# Mutating a minibinder against a STAS/SEC14 domain protein

A methionine stood out at this site: its flexible, greasy side chain extended from a target helix and lay against the end of the binder. The target was a STAS/SEC14 domain-containing protein from Asticcacaulis sp. AC460, and the binder was a 78-residue miniprotein. Nothing here was measured: the structures were predictions, and a computed interface score decided each outcome.

Target sequence: MSLVSVTVDETRRLITVRLIGNEPGQVYVDQALANYDRIDQPWRYNRLIDLRQYRGFMALSEIEQVGRYWAKRMVGRIERPRIALLTRDPLAHARIRSVGAMFTDIHFRAFKSRREAMDWLAEMEAAV

Starting binder: MTIIEQLEAILANPDASKEALIAYHVEAGGDGYFRDVPKDEKDAALQAIKEHNLSSEQLRGHLATALWVYRIQEERAQ

This is the structural model for those sequences.
Amino acid sequence: MSLVSVTVDETRRLITVRLIGNEPGQVYVDQALANYDRIDQPWRYNRLIDLRQYRGFMALSEIEQVGRYWAKRMVGRIERPRIALLTRDPLAHARIRSVGAMFTDIHFRAFKSRREAMDWLAEMEAAV
Amino acid sequence: MTIIEQLEAILANPDASKEALIAYHVEAGGDGYFRDVPKDEKDAALQAIKEHNLSSEQLRGHLATALWVYRIQEERAQ
């Protein structure tokens, strides 16, 4: 059963990942990583992580698994993709900002509005 | 006792009540865990912890995140 929906927009160079439900966080990690493996050169795309229909909890160890996956995929890459996380839950917002501040090499931010997230993802500021 | 030691102690205690876990979120969120979060968003997050009827597992998961953040901040301050 697919609890993670992944779509690729080649025009915007954007991977959209939607999490749905409240299953254990490891299920979402496994499905997300399997989908990323099917995308050719996924480091070339920005990411929108849509959490608006997600009611579960991602454990710190599960967040770290995703971080290790991308650290490995980014070795030797010059691209610096932006990652927008979309949620209206103020607890999730605060957690994402606090955790994000600990990662100095990664451009990720939480947004309440899809429009604001898409505007930020479309900026050309970090094109290296 | 430092906030790191307090968090370690509460997370090591399997019998801590939800009320005790929530109380530690207020302490952890104060000057550390949420410090990079604007005050209105910090206040909303602390209120959400009280109102969301989180399970003990979820409350512990958030405290573990706070402990991780505090440990990194401590390392950077050295």

That methionine, Met102, closed a largely helical stretch of the target that began at Asp89. The binder's fourth helix covered it and the nearby hydrophobic residues, its third helix lay along target Pro90 and Leu91, and a loop from Tyr33 to Pro38 crossed target Ala94, Arg97, Ser98 and Ala101.

Each step made two mutations in the parent sequence, meaning the best binder so far, and was compared with that parent.

## Step 1: Ile49 to Met, His52 to Phe

Predicted binding was sharply reduced. Met49, in the third helix, touched target Leu91 as isoleucine had. In the following loop, Phe52 only rested against target Asp89, where histidine had made a hydrogen bond. A nonpolar ring is a poor partner for a carboxylate, which may explain part of the loss.

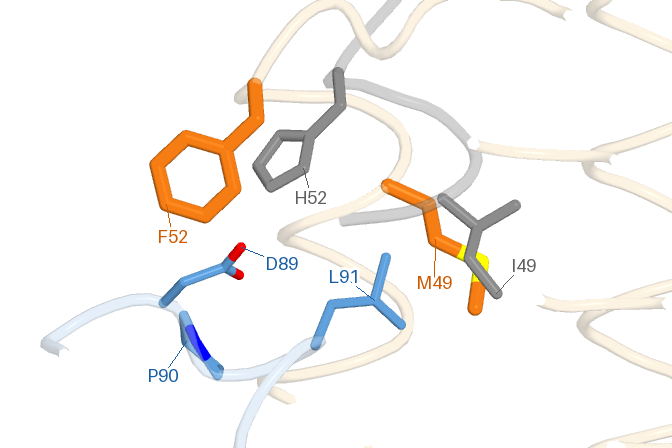
His52 to Phe and Ile49 to Met near Asp89, Pro90 and Leu91, with old side chains in gray, new ones in orange and target residues in blue. Each close-up shows one of several predicted models, with close polar atoms joined by dashes; the text goes by what most predictions agree on, which may be fewer bonds.

## Step 2: Phe34 to Tyr, Trp68 to Met

This pair was superior by the score and became the parent sequence. Tyr34 kept the loop's contact with target Ala94. In the fourth helix, Trp68 had reached target Leu60, Val99, Met102 and Phe103, while Met68 touched only Leu60 and Val99. A slimmer, flexible side chain may have fitted this hydrophobic patch more easily, although the new hydroxyl at 34 could also have contributed.

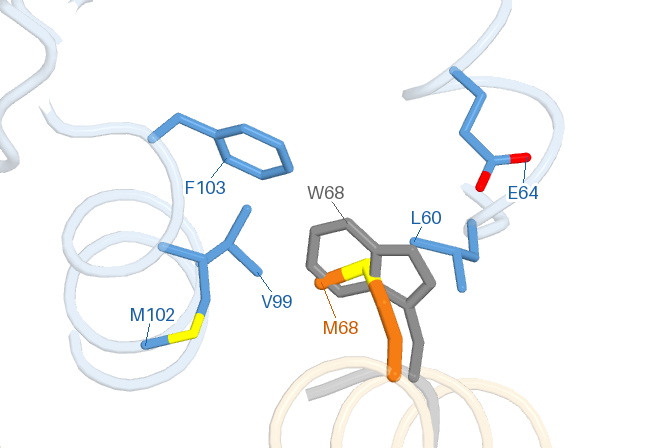
Trp68 to Met beside target Leu60, Val99, Met102 and Phe103.

## Step 3: Tyr33 to Gln, Tyr34 to Phe

The variant was far inferior by the score. Tyr33 had lain against target Ser98 and hydrogen-bonded to it through its own backbone, with Tyr34 on target Ala94. The model could not place the mutant reliably, so there were no new contacts to interpret.

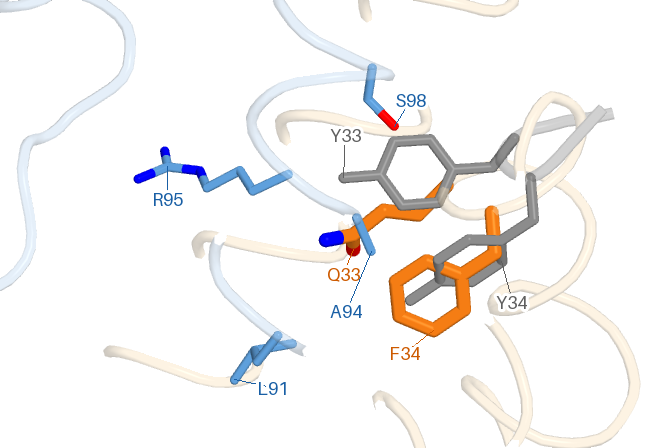
Tyr33 to Gln and Tyr34 to Phe near target Ala94, Arg95 and Ser98.

## Step 4: Asp36 to Gly, Ala48 to Pro

These mutations were predicted to diminish binding greatly. Asp36 had rested on target Ala101, whereas glycine just grazed target Arg97. Pro48 lost alanine's contact with target Leu91, and binder Val37 and Pro38 lost their contacts too. Glycine can loosen a loop and proline can disrupt a helix, so either was a plausible cause.

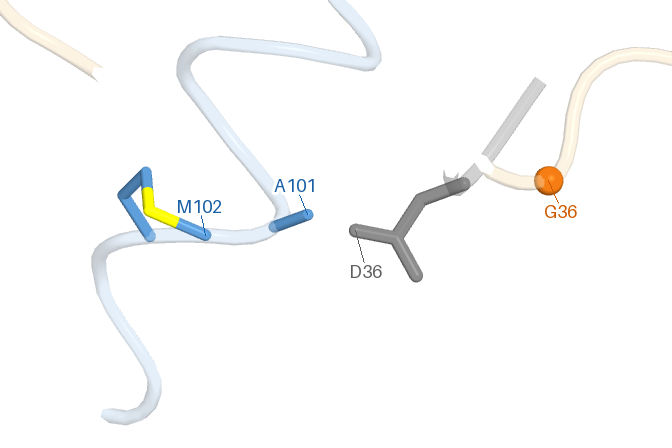
Asp36 to Gly beside target Ala101 and Met102.

## Step 5: Tyr33 to Phe, Arg76 to Met

Predicted binding fell steeply, and no dependable complex emerged. Arg76, near the end of the fourth helix, had lain against target Met102 and hydrogen-bonded to its backbone. Methionine cannot donate that bond, and Phe33 lacked the hydroxyl of the tyrosine on target Ser98. Either loss might have mattered.

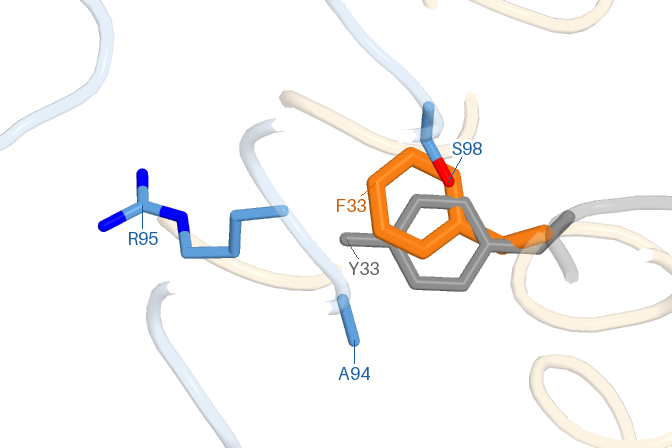
Tyr33 to Phe near target Ala94, Arg95 and Ser98.

## Step 6: Tyr34 to Leu, Thr65 to Gln

By the score, this design was much inferior. Leucine removed the ring over target Ala94, and glutamine replaced the fourth-helix threonine that hydrogen-bonded to target Arg95. Glutamine is also polar but may have been too long, though the binder's placement was too uncertain to tell.

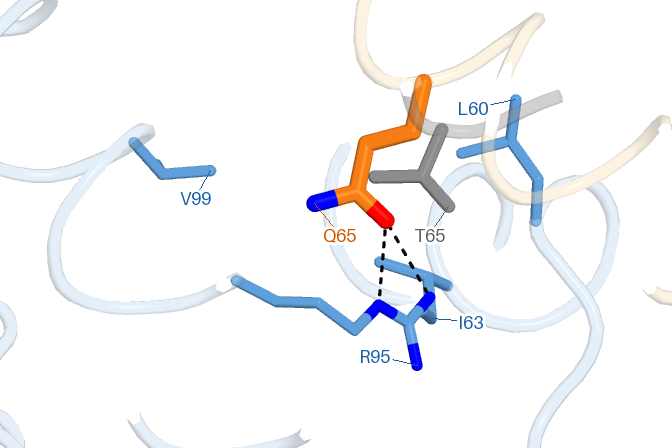
Thr65 to Gln among target Leu60, Ile63, Arg95 and Val99.

## Step 7: Tyr34 to Phe, Thr65 to Phe

Predicted binding was strongly reduced. Phe34 stayed on target Ala94, while Phe65 traded the hydrogen bond for packing against target Ile63, Arg95, Ile96 and Val99. The binder shifted, parting Tyr33 from target Ser98 and Gln58 from target Phe57. The bulky ring at 65 seemed to gain its contacts at the expense of the wider fit.

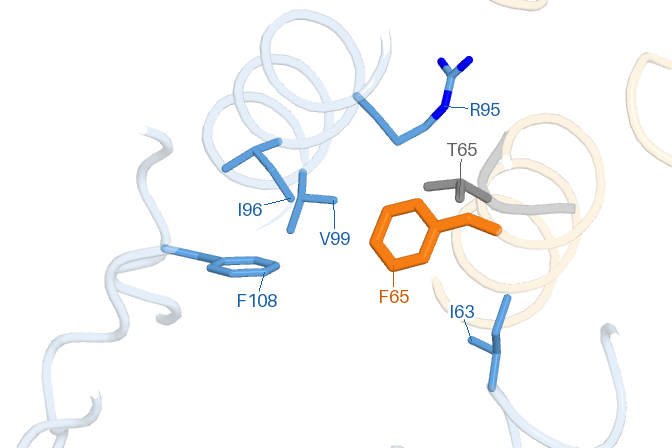
Thr65 to Phe near target Ile63, Arg95, Ile96 and Val99, with the old binder laid onto the new pose.

## Step 8: Asp36 to Ile, Glu41 to Gln

The pair was predicted to diminish binding severely, leaving no trustworthy pose. Glu41, in the third helix, had made a salt bridge with target Arg97 and a hydrogen bond with target His93. Glutamine kept the shape but removed the charge, a plausible cost, while isoleucine replaced the acid beside target Ala101.

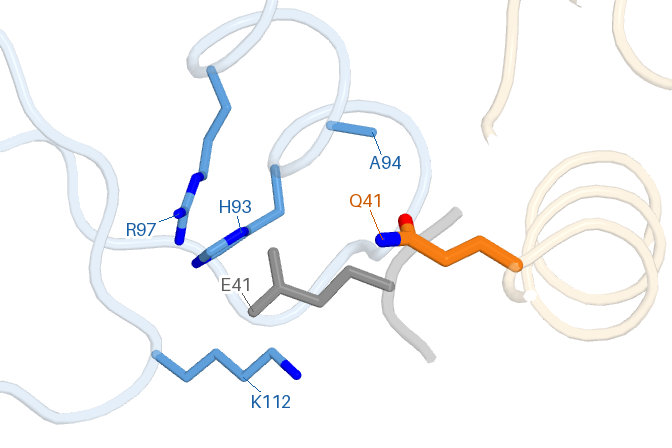
Glu41 to Gln near target His93, Arg97 and Lys112, with the variant laid onto the earlier design's pose.

## Step 9: Ala45 to Ile, Leu54 to Arg

This variant proved far inferior by the score. Ile45 added target Pro90 to alanine's contact with target Leu91. Leu54 had only brushed Leu91, whereas Arg54 lay against it and formed a salt bridge with target Asp89. However, binder Asp36, Val37 and Pro38 all lost contacts, suggesting that added bulk had lifted their loop.

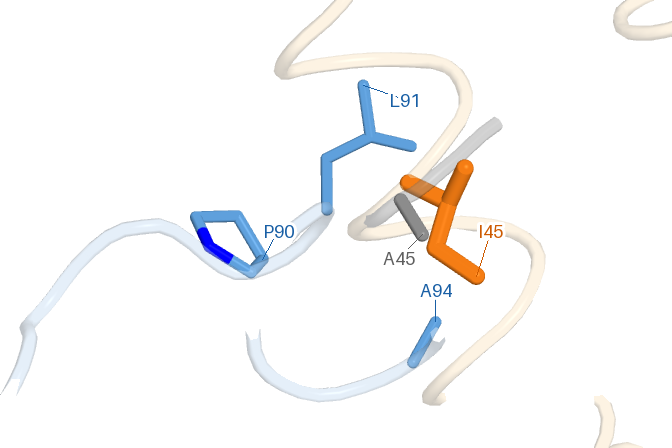
Ala45 to Ile beside target Pro90, Leu91 and Ala94.

## Step 10: Ala44 to Val, Gly61 to Ala

Predicted binding dropped heavily, and the model found no convincing arrangement. Ala44 had sat on target Pro90, and Gly61, in the fourth helix, had skimmed target Phe57 and Arg95. Both mutations added bulk, so crowding was possible, but no contacts were available to confirm it.

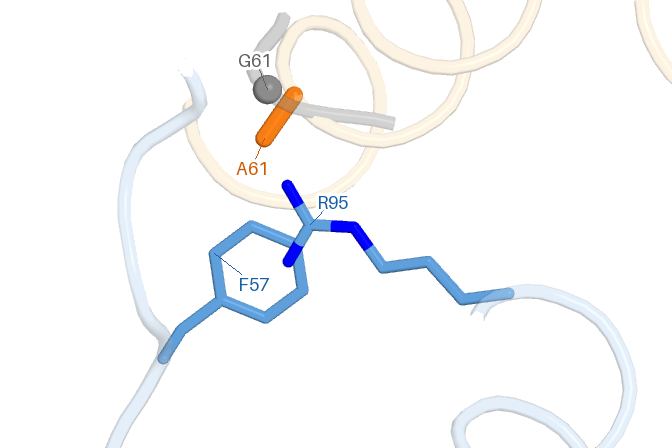
Gly61 to Ala near target Phe57 and Arg95.

## Step 11: Tyr33 to Phe, Leu54 to Met

The score rated this pair far inferior, and its pose was unreliable. Leu54 had been only marginally in contact with target Leu91, and methionine was a mild substitution. Suspicion therefore fell on the hydroxyl removed from Tyr33 beside target Ser98, although that change was never tested alone.

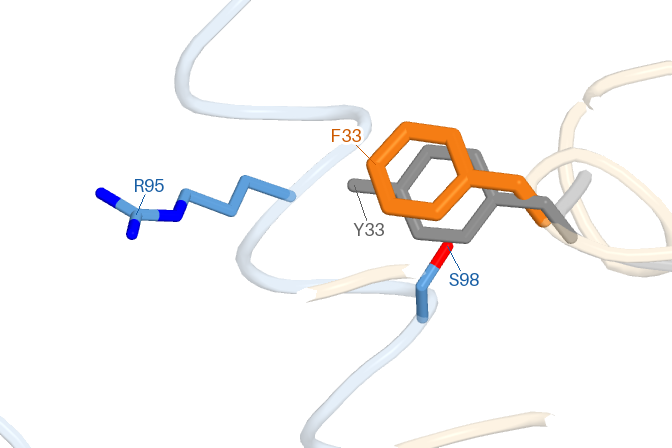
Tyr33 to Phe beside target Arg95 and Ser98.

## Step 12: Ile49 to Val, His52 to Arg

These mutations were predicted to boost binding, and both passed into the parent sequence. His52 had no longer held a stable contact, but Arg52 formed a salt bridge with target Asp89. The shorter Val49 loosened its contact with target Leu91. Arginine's reach and positive charge offered the likelier explanation, though valine may also have made room.

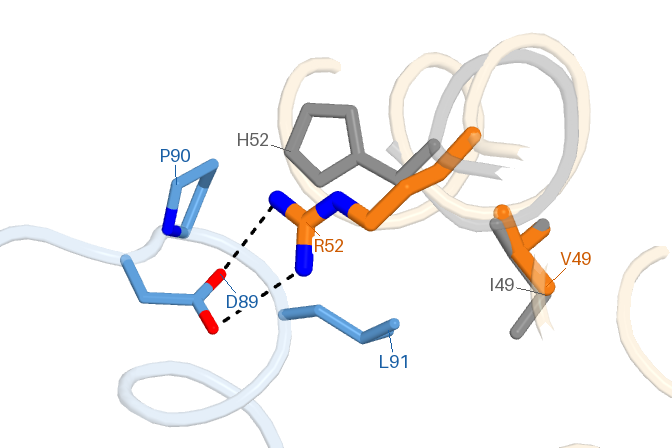
His52 to Arg and Ile49 to Val near target Asp89, Pro90 and Leu91.

## Step 13: Ala45 to Asn, Val69 to Tyr

Predicted binding was greatly reduced. Asn45 put a polar group against target Leu91, and Tyr69 touched target Ser98 and Ala101 where valine had touched target Met102. Binder Tyr33 lost its hydrogen bond, and Asp36 and Val37 lost their packing, as though the larger side chains had displaced the loop.

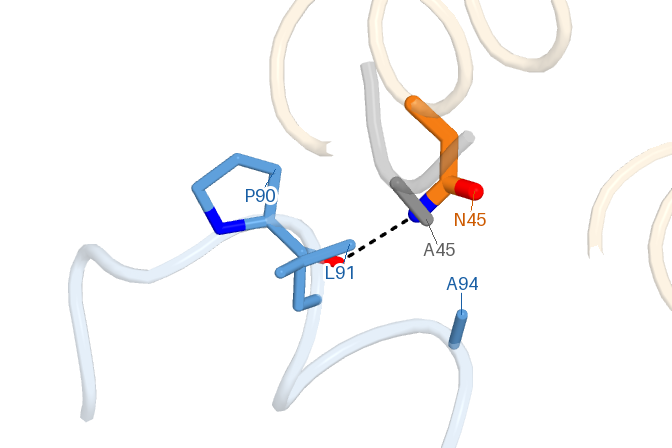
Ala45 to Asn beside target Pro90, Leu91 and Ala94.

## Step 14: Tyr34 to Phe, Lys42 to Arg

The design came out far inferior by the score. Phe34 still touched target Ala94, and neither lysine nor arginine at 42, in the third helix, held a lasting target contact. The contacts did not explain the drop, but the pairing hinted that the hydroxyl of Tyr34 mattered.

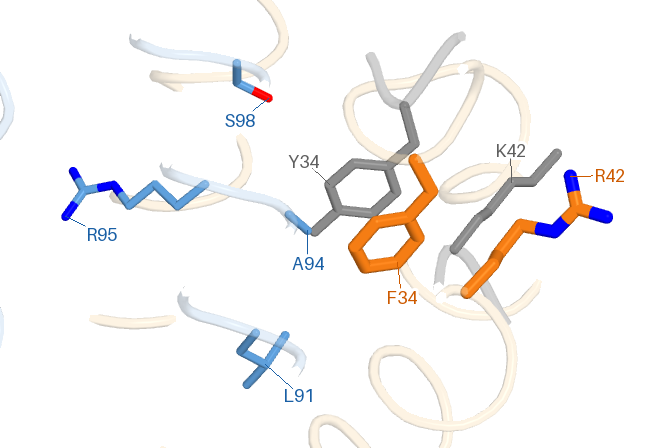
Tyr34 to Phe and Lys42 to Arg, with target Leu91, Ala94, Arg95 and Ser98.

## Step 15: Ala44 to Gln, Gln58 to Asp

Predicted binding was essentially unchanged, and the parent sequence was kept. Gln44 made fuller contact with target Pro90 than alanine had, and Asp58, in the fourth helix, rested on target Phe57 as glutamine had. Both positions appeared to tolerate these polar side chains.

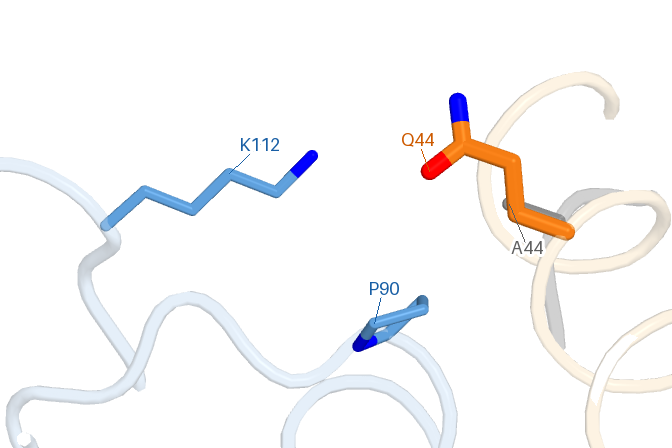
Ala44 to Gln near target Pro90 and Lys112.

## Step 16: Tyr33 to Val, Glu41 to Arg

This combination was predicted to diminish binding drastically, and the binder could not be positioned with confidence. Valine removed the ring beside target Ser98. Arginine reversed the charge that had paired with target Arg97, probably turning attraction into repulsion.

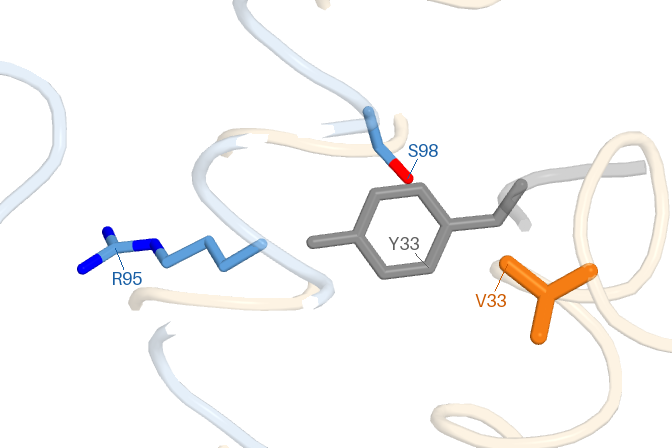
Tyr33 to Val near target Arg95 and Ser98, with the variant laid onto the earlier design's pose.

## Step 17: Ala45 to Ile, Ala64 to Gly

The result was much inferior by the score. Ile45 met target Pro90 and Ala94 instead of Leu91, while Gly64, like alanine, hardly reached target Leu60. Binder Tyr33 and Asp36 lost their contacts. As in step 9, a larger residue at 45 coincided with a loosened loop, although glycine might also have destabilized the fourth helix.

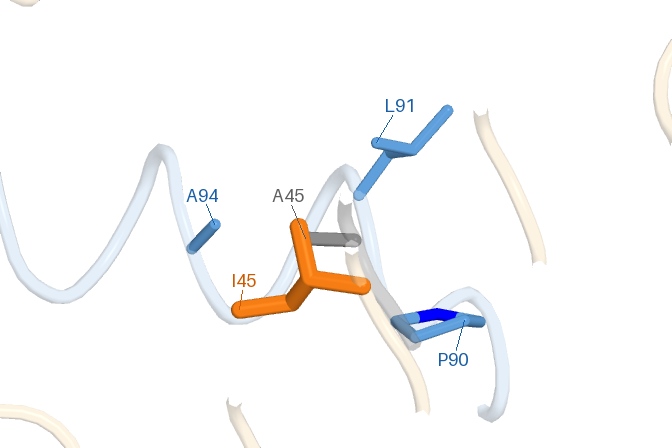
Ala45 to Ile near target Pro90, Leu91 and Ala94.

## Step 18: Glu41 to Tyr, Arg76 to Tyr

Predicted binding was reduced, though less severely than in the other losses. Tyr41 exchanged the salt bridge for packing against target His93, Arg97 and Lys112. Tyr76 kept the hydrogen bond to the backbone of target Met102 but lost the packing there. These partial substitutes may have softened the cost.

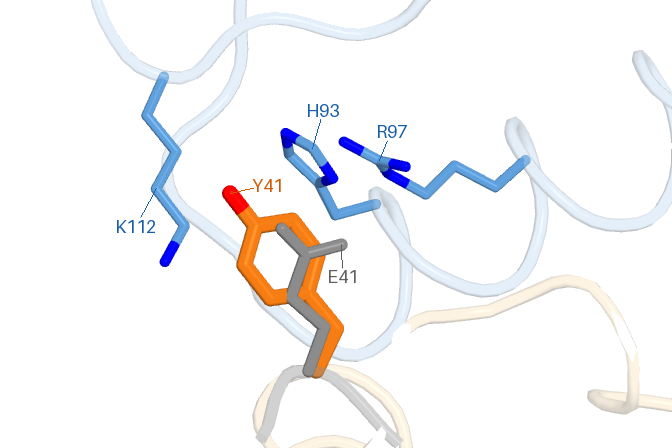
Glu41 to Tyr among target His93, Arg97 and Lys112.

## Step 19: Tyr34 to Phe, Pro38 to Asp

Here predicted binding was reduced by a wide margin. Phe34 remained on target Ala94, but binder Val37 left it. Pro38 had lain against target Arg97, and aspartate made no lasting contact despite its complementary charge. Proline may have held the loop in shape, though the missing hydroxyl at 34 was also a suspect.

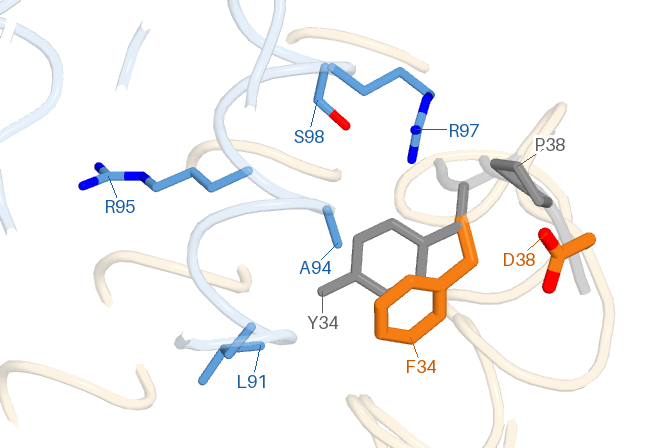
Tyr34 to Phe and Pro38 to Asp near target Ala94, Ser98 and Arg97.

## The final binder

The best design came from step 12 and carried Phe34 to Tyr, Ile49 to Val, His52 to Arg and Trp68 to Met. It was far superior to the start by the score, with a confidently predicted interface.

Final binder: MTIIEQLEAILANPDASKEALIAYHVEAGGDGYYRDVPKDEKDAALQAVKERNLSSEQLRGHLATALMVYRIQEERAQ

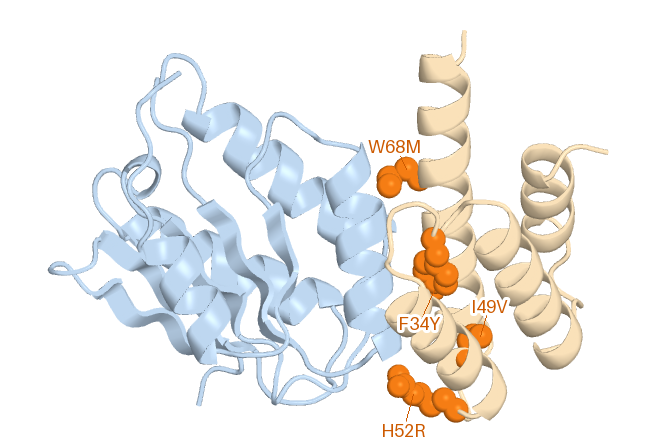
The whole final complex, with the target in pale blue, the binder in pale orange and the side chains that differ from the start as orange spheres.

## What this target wanted from a binder

Because mutations came in pairs, preferences at single positions remained inferences. The predictions favored a hydrophobic fourth helix, with flexible Met68 on target Leu60 and Val99, and Val69 and Ile72 joining Gln73 around target Met102. Arg76 supplied both packing and a hydrogen bond to that methionine's backbone.

They also favored matched polar partners: Glu41 for target Arg97, Arg52 for target Asp89 and compact Thr65 for target Arg95. In the loop, they favored tyrosines at 33 and 34, over target Ser98 and Ala94, with Asp36, Val37 and Pro38 staying in contact. Every variant that replaced either tyrosine was far inferior by the score, even with phenylalanine.

The predictions argued against bulk at binder positions 45, 65 and 69, proline in the third helix, and removing or reversing the charge at 41. Positions 44 and 58 allowed some freedom. Above all, new contacts did not pay when the binder's loop lost its hold on the target helix.